# Designing a minibinder for a clam perlucin-like protein

The target was a perlucin-like protein from Ruditapes philippinarum.

Target sequence: MQTHFIVWLFTCFAIISVYQACDPGWKSFQDSCYQFFTELKSWPDAKAHCESIESHLVIVMTSDENNFLKSYLRQIRHTQHIDQVWMDGDDFKSEGSWIWDNTGEKFEILDWGPGEPNQNGGEEDCVSFYSHDNFRWNDEHCNKNFNFLCEYELYTNESSILG

Starting binder: QQQMRQQLEEMLQYLQRNAAKIGLSYLRFKLSRFERYSERADPGNRDAVQKLLKYLKEQIEKKEQQ

Structure prediction before any mutation:
Amino acid sequence: MQTHFIVWLFTCFAIISVYQACDPGWKSFQDSCYQFFTELKSWPDAKAHCESIESHLVIVMTSDENNFLKSYLRQIRHTQHIDQVWMDGDDFKSEGSWIWDNTGEKFEILDWGPGEPNQNGGEEDCVSFYSHDNFRWNDEHCNKNFNFLCEYELYTNESSILG
Amino acid sequence: QQQMRQQLEEMLQYLQRNAAKIGLSYLRFKLSRFERYSERADPGNRDAVQKLLKYLKEQIEKKEQQ
């Protein structure tokens, strides 16, 4: 009984390990790897942190990716207090015109929480996942300190060119 | 290297199956990333990444004309 159970566990674990290409501790989805950070940082500092580890703040380009990330954050919320989680979006260039800062591309999918975006000022705003809205999106002053997600794409890091 | 090739092929399949739902910004993002990768890809992956790049370029052109 015990030996058969142990063999099954090792087999399943080995199969899962073989299919993941992300660095240890990073969560995999499609060709991207994600890491949640418990440290609280302003948007600019979170952006700089992700860049220092050869990644970027998370960019949400499809509904499939958004649904995966919301589910991932809901799992983390079971053991971590989360208010908001920074992603790469801002409206710096033109107020109310949201772009992914890393690429300069406009948002193609949207998941704003009720009444969002609601900022009307001259202050620059950034985009977060908002725990209160079950991780739908919120606009917030970029100087606020929140958790953040970093992302890197497989094959976009300085990888070895070996044949 | 075989694992990387499989992941490139799976990405192409995803793009093909979801072509109607995938927007121009996503396609441009992936094109930029895979063009950078293609400059440094090992020889065993070059045909897979070139096939992916061709598809991305074709889809971008198609969507830009709509």

Every structure and effect described here was computed, with outcomes resting on how a structure prediction model scored the interface.

## Around the target's D31 and Y155

The first mutant, M11Q+Y55F, was predicted to bind worse than the starting design and was dropped. Binder M11 had rested against the target's D31, while binder Y55 had no consistent contact. The mutant could not be placed reliably on the target, so its contacts offered no explanation.

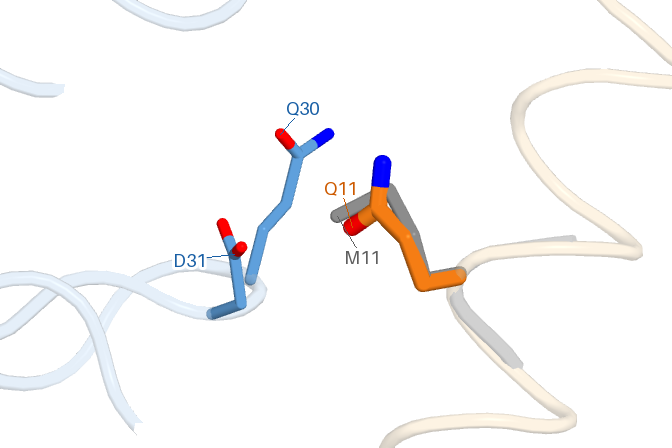
M11Q overlaid on the earlier pose near Q30 and D31, with the old side chain gray, the new one orange and target residues blue. These views use one predicted model apiece and draw its polar contacts as dashes; some don't hold up in repeat predictions, and the text doesn't count them.

R33E scored about level with the parent, the best design so far, and was not kept. The arginine had made a salt bridge to the target's E153 and a hydrogen bond to its N102. Glutamate lost both and approached the like-charged D31, but lay against E153, Y155 and T156. The positive charge appeared dispensable.

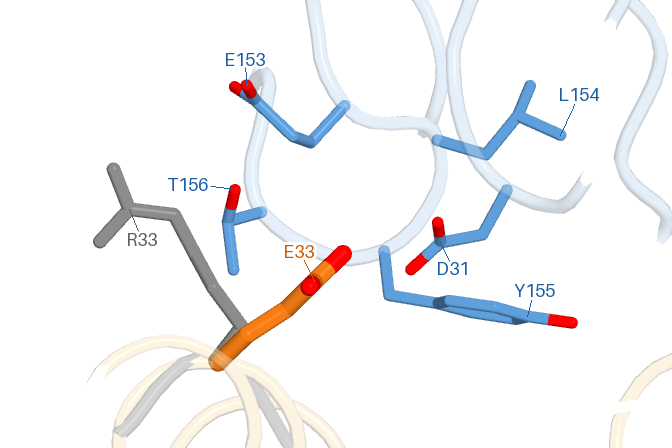
R33E near target D31, E153, Y155 and T156, with the old binder overlaid on the new pose.

With Q7L, predicted affinity was much higher, and this mutant became the parent. Glutamine had touched and hydrogen-bonded to the target's Y155. Leucine settled against D31 and L154 instead, while binder R33 gained contact with Y155. Covering L154 with a compact hydrophobic side chain was probably worth more than an exposed hydrogen bond.

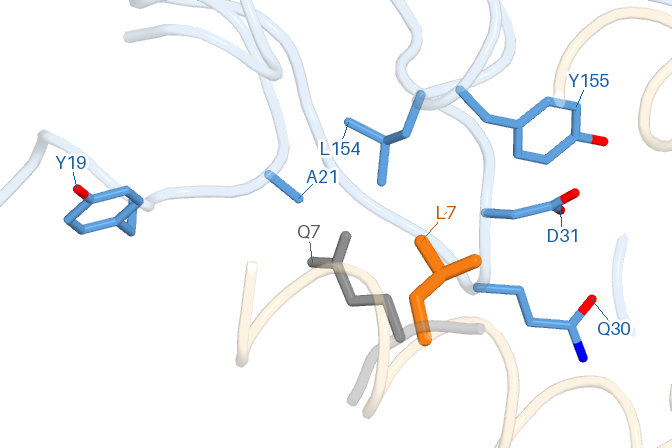
Q7L with target D31, L154 and Y155.

D42E left the modelled interface essentially unchanged and was set aside. Neither acid at this binder loop position made lasting contact with the target.

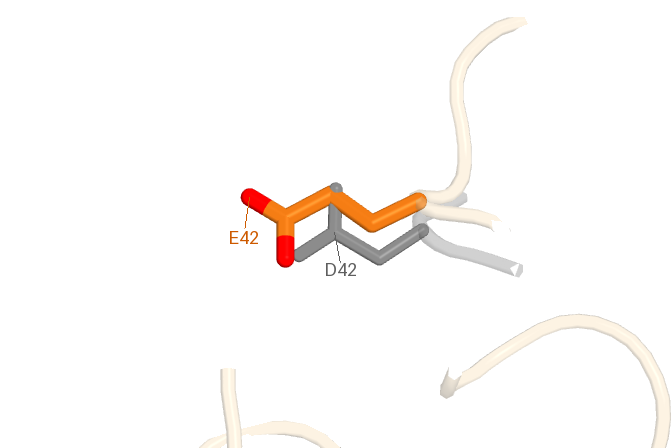
D42E, with no target residue close enough to draw.

## The binder's second helix and its neighbors

L7K+F29I scored below the parent and was discarded. Lysine traded leucine's contacts with the target's D31 and L154 for one with Y155. Isoleucine kept the phenylalanine's contacts with target M61 and T103 but touched E105 in place of E153. Losing either the leucine or the aromatic ring could have been responsible.

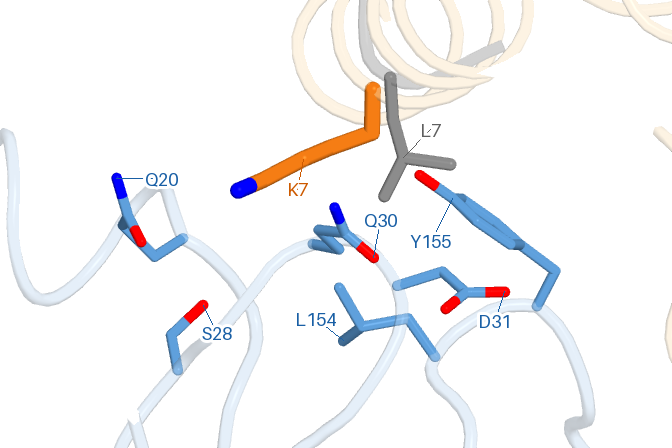
L7K with target D31, L154 and Y155.

Predicted affinity was far lower for K21R+Y26I, so the parent stayed. Binder K21 had formed a salt bridge with the target's D64, and binder Y26 had covered M61 and T62 while its backbone bonded to E108. No dependable pose emerged. Since arginine preserves the charge, losing the ring was the likelier cause, though this was not tested alone.

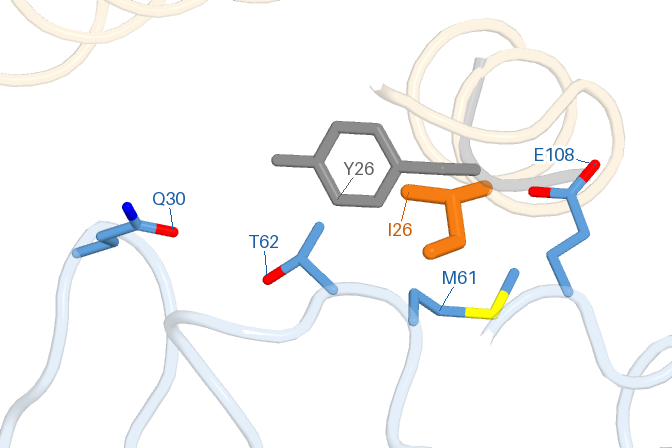
Y26I overlaid on the earlier pose beside target M61, T62 and E108.

The modelled interface improved with F29Y+F34Y, which became the new parent. Each change added a hydroxyl to a ring already at the interface. Y29 hydrogen-bonded to the target's E153 and stayed against T103, though it lost M61. Y34 hydrogen-bonded to D31 and stayed against Y155. Tyrosine can donate a hydrogen bond to a carboxylate while keeping aromatic packing, which plausibly suited this acidic surface, but the two contributions could not be separated.

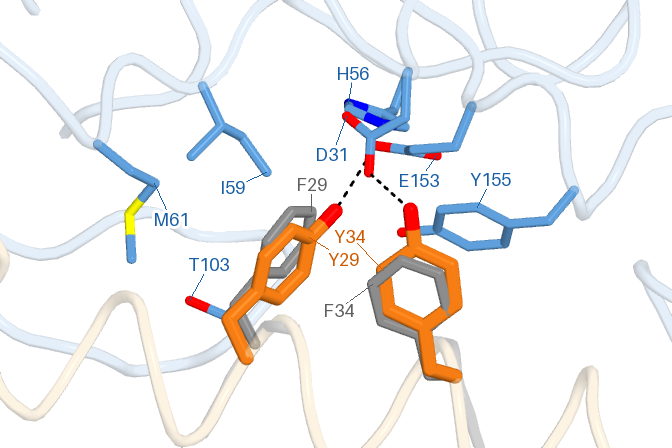
F29Y+F34Y with target D31, T103, E153 and Y155.

R33H made little predicted difference and was not adopted. Histidine gave up the salt bridge to the target's E153, but touched E153 and Y155 and hydrogen-bonded to the backbone of L154. Once more, the salt bridge seemed replaceable.

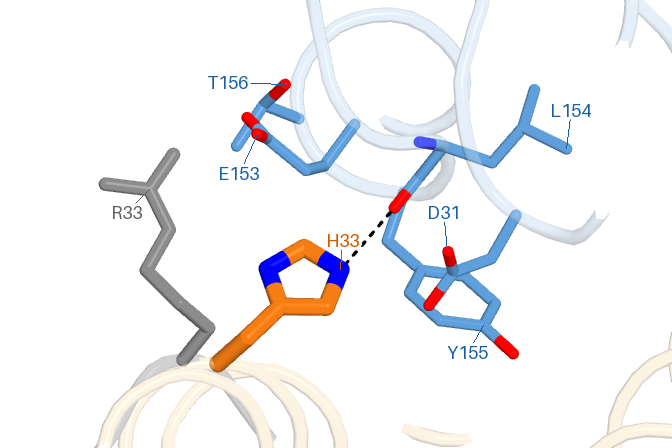
R33H with target E153, L154 and Y155.

## The edges of the interface

Tried on the current parent, D42E again scored about the same and was left out. This time the longer side chain reached the target's E158, where any benefit from contact may have been offset by repulsion between the acids.

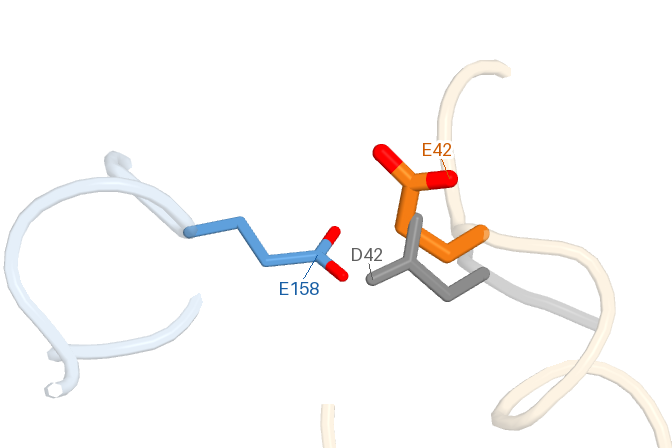
D42E beside target E158.

Q1D+L24V was also predicted to bind about as well as the parent, which was retained. Binder position 1 stayed clear of the target. Position 24 bonded to the target's E108 through its backbone, something valine could do just as leucine had.

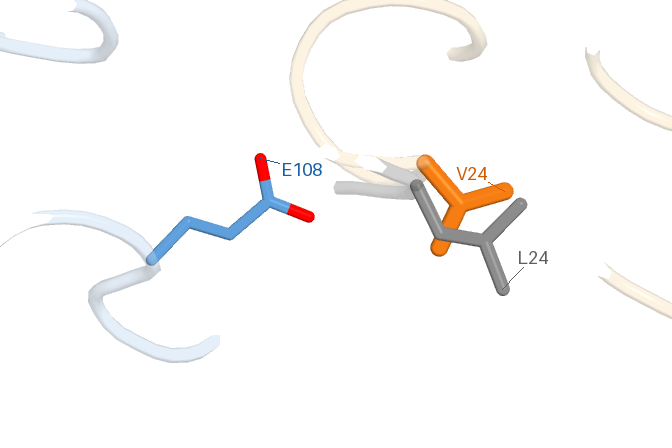
L24V beside target E108.

## Along the target's L154 to T156

Q2E+R33H+Y37I scored above the parent and replaced it. Binder position 2 made no regular contact before or after. H33 bonded to the backbone of the target's L154 and touched E153 and T156, while I37 took over the tyrosine's contact with Y155. The pose shifted: binder L7 now reached Y155, binder Y34 left it, and binder Y29 gained a hydrogen bond to H56. R33H alone had been neutral, so the smaller residue at 37 may have let the helix reseat, although Q2E or the combination could also have mattered.

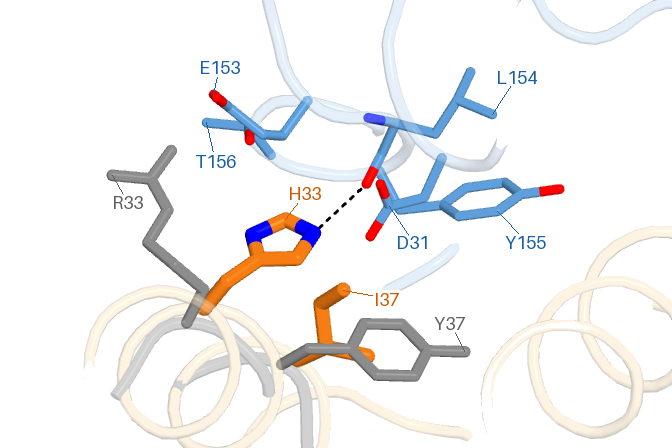
R33H+Y37I with target E153, L154, Y155 and T156.

The modelled interface deteriorated sharply with L7F+E10H, which was rejected. Leucine had fitted among the target's D31, L154 and Y155, whereas phenylalanine touched only L154. Binder position 10 had no persistent contact in either form. The rigid ring may have fitted poorly, suggesting that shape mattered at position 7 as well as hydrophobicity.

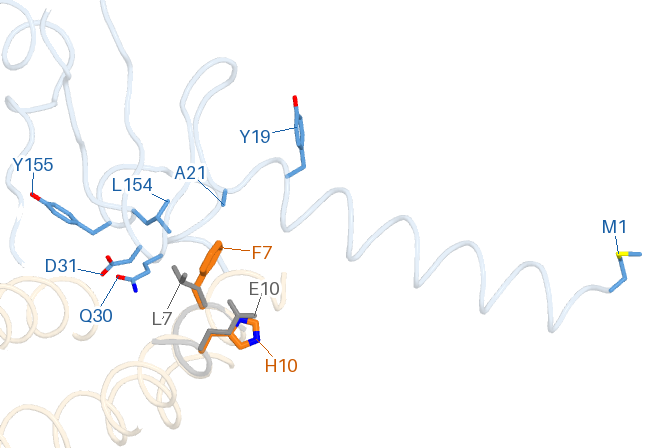
L7F+E10H with target D31, L154 and Y155.

M11I+Y26H+R40A fell far below the parent and was dropped. I11 still touched the target's D31 and added Q30, and H26 preserved the tyrosine's contacts. Binder R40 had hydrogen-bonded to the backbone of Y155 and T156 and rested on I161; alanine offered only a backbone bond to N157. The pose moved, and binder L7 lost Y155. Removing the arginine was the most visible loss, but any of the three changes could have contributed.

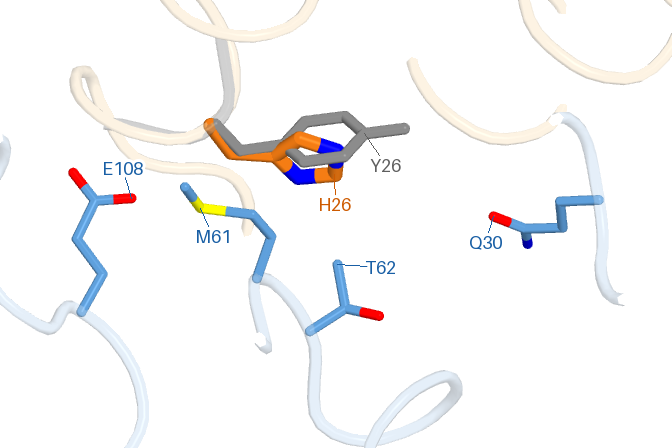
Y26H with target M61, T62 and E108.

M4I+L24Q+I37Q was predicted to bind worse and was not carried forward. Binder position 4 moved from the target's Y155 to L154, and Q24 kept the backbone bond to E108. Q37 still touched Y155 and added hydrogen bonds with T156, but in the shifted pose binder R40 lost both its bonds to the target backbone and binder L7 lost Y155. The new polar contacts apparently did not repay those losses.

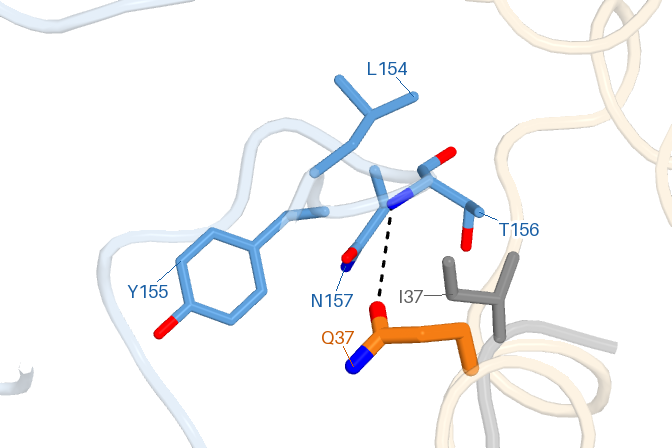
I37Q with target Y155, T156 and N157.

## Around the target's M61 and the binder's first helix

For Y26S+Y29L, predicted affinity was much lower, and the parent stood. The two tyrosines had together covered the target's I59, M61, T62 and T103, with Y29 also bonding to H56 and E153. The binder adopted a different pose, in which S26 had no stable contact and L29 only grazed target Q20. The pair of rings probably anchored the second helix.

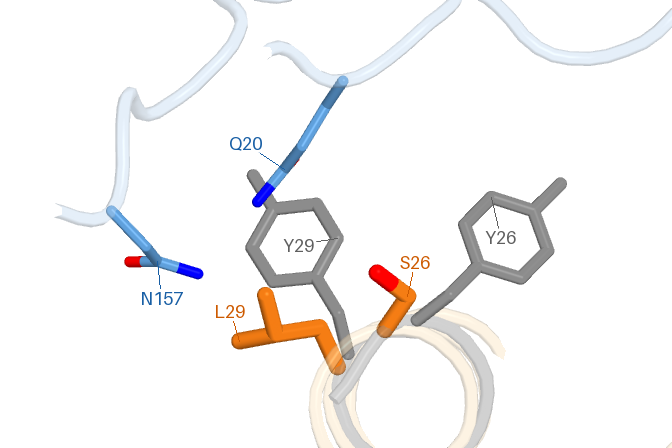
Y26S+Y29L near target Q20 and N157, with the old binder overlaid on the new pose.

M11Q+Y29F was predicted to bind much worse and was discarded. Q11 touched the target's D31 as methionine had. F29 retained M61, T103 and E153 as neighbors but lost I59 and the hydrogen bonds to H56 and E153. That pointed toward the hydroxyl, yet M11Q had also appeared in an earlier lower-scoring mutant and could have shared the responsibility.

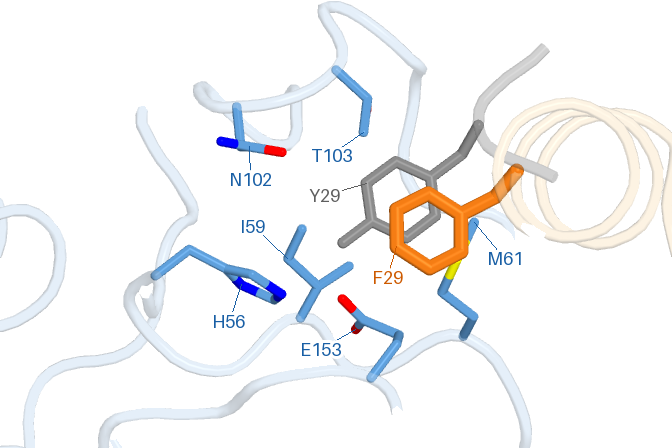
Y29F with target H56, I59, M61, T103 and E153.

Q6L had no appreciable effect on predicted affinity and was not kept. Neither residue engaged the target consistently, in contrast to position 7 next door.

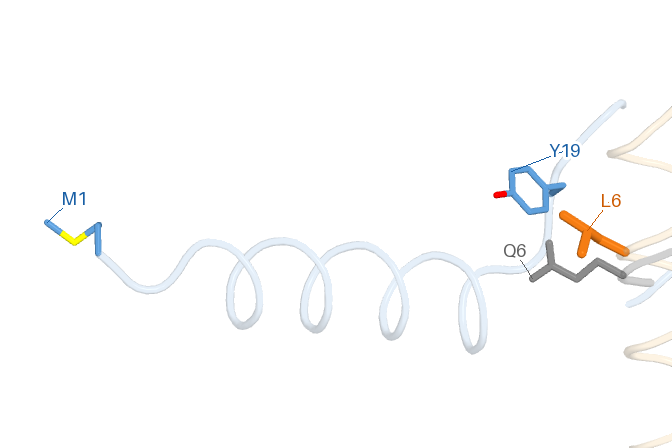
Q6L with target M1 and Y19.

S25A scored on a par with the parent, which remained in place. Alanine lost serine's side-chain hydrogen bonds to the target's E105 and E108, but still touched both and kept the backbone bond to E108. The hydroxyl seemed to add little.

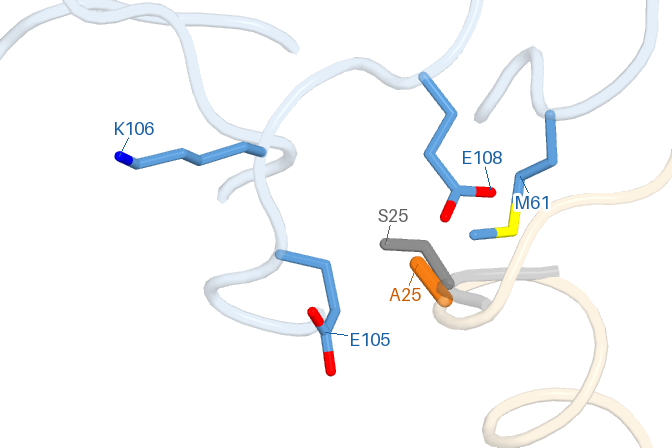
S25A with target E105 and E108.

## What the target wants

The best design carried Q2E+Q7L+F29Y+R33H+F34Y+Y37I. It scored far above the starting binder, with a confidently predicted interface.

Final binder: QEQMRQLLEEMLQYLQRNAAKIGLSYLRYKLSHYERISERADPGNRDAVQKLLKYLKEQIEKKEQQ

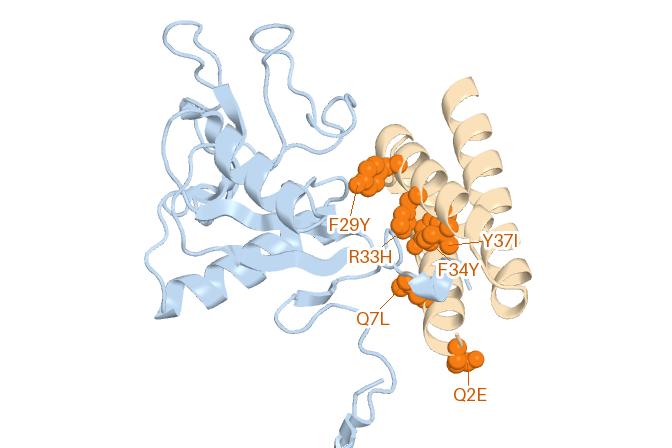
The final complex, with the target pale blue, the binder pale orange and side chains that differ from the start as orange spheres.

The predictions favored leucine at binder position 7, against the target's D31, L154 and Y155; this was the only gain traced to a single change. They also favored tyrosine at 26 over target M61 and T62, and tyrosines at 29 and 34 to hydrogen-bond with target H56, E153 and D31. Near the target's L154 to T156, the preferred combination was H33 and I37, with R40 bonding to the target backbone. Binder M4, M11 and K21 were worth retaining, though none was tested alone.

Binder positions 24 and 25 held the target's E108 through their backbones and tolerated modest substitutions, as did the peripheral positions 1, 6 and 42. Position 33 did not need a positive charge. The predictions argued against lysine or phenylalanine at 7, replacing the tyrosines at 26 or 29, glutamine at 11 or 37, and alanine at 40, with the caution that each of these was judged alongside other changes.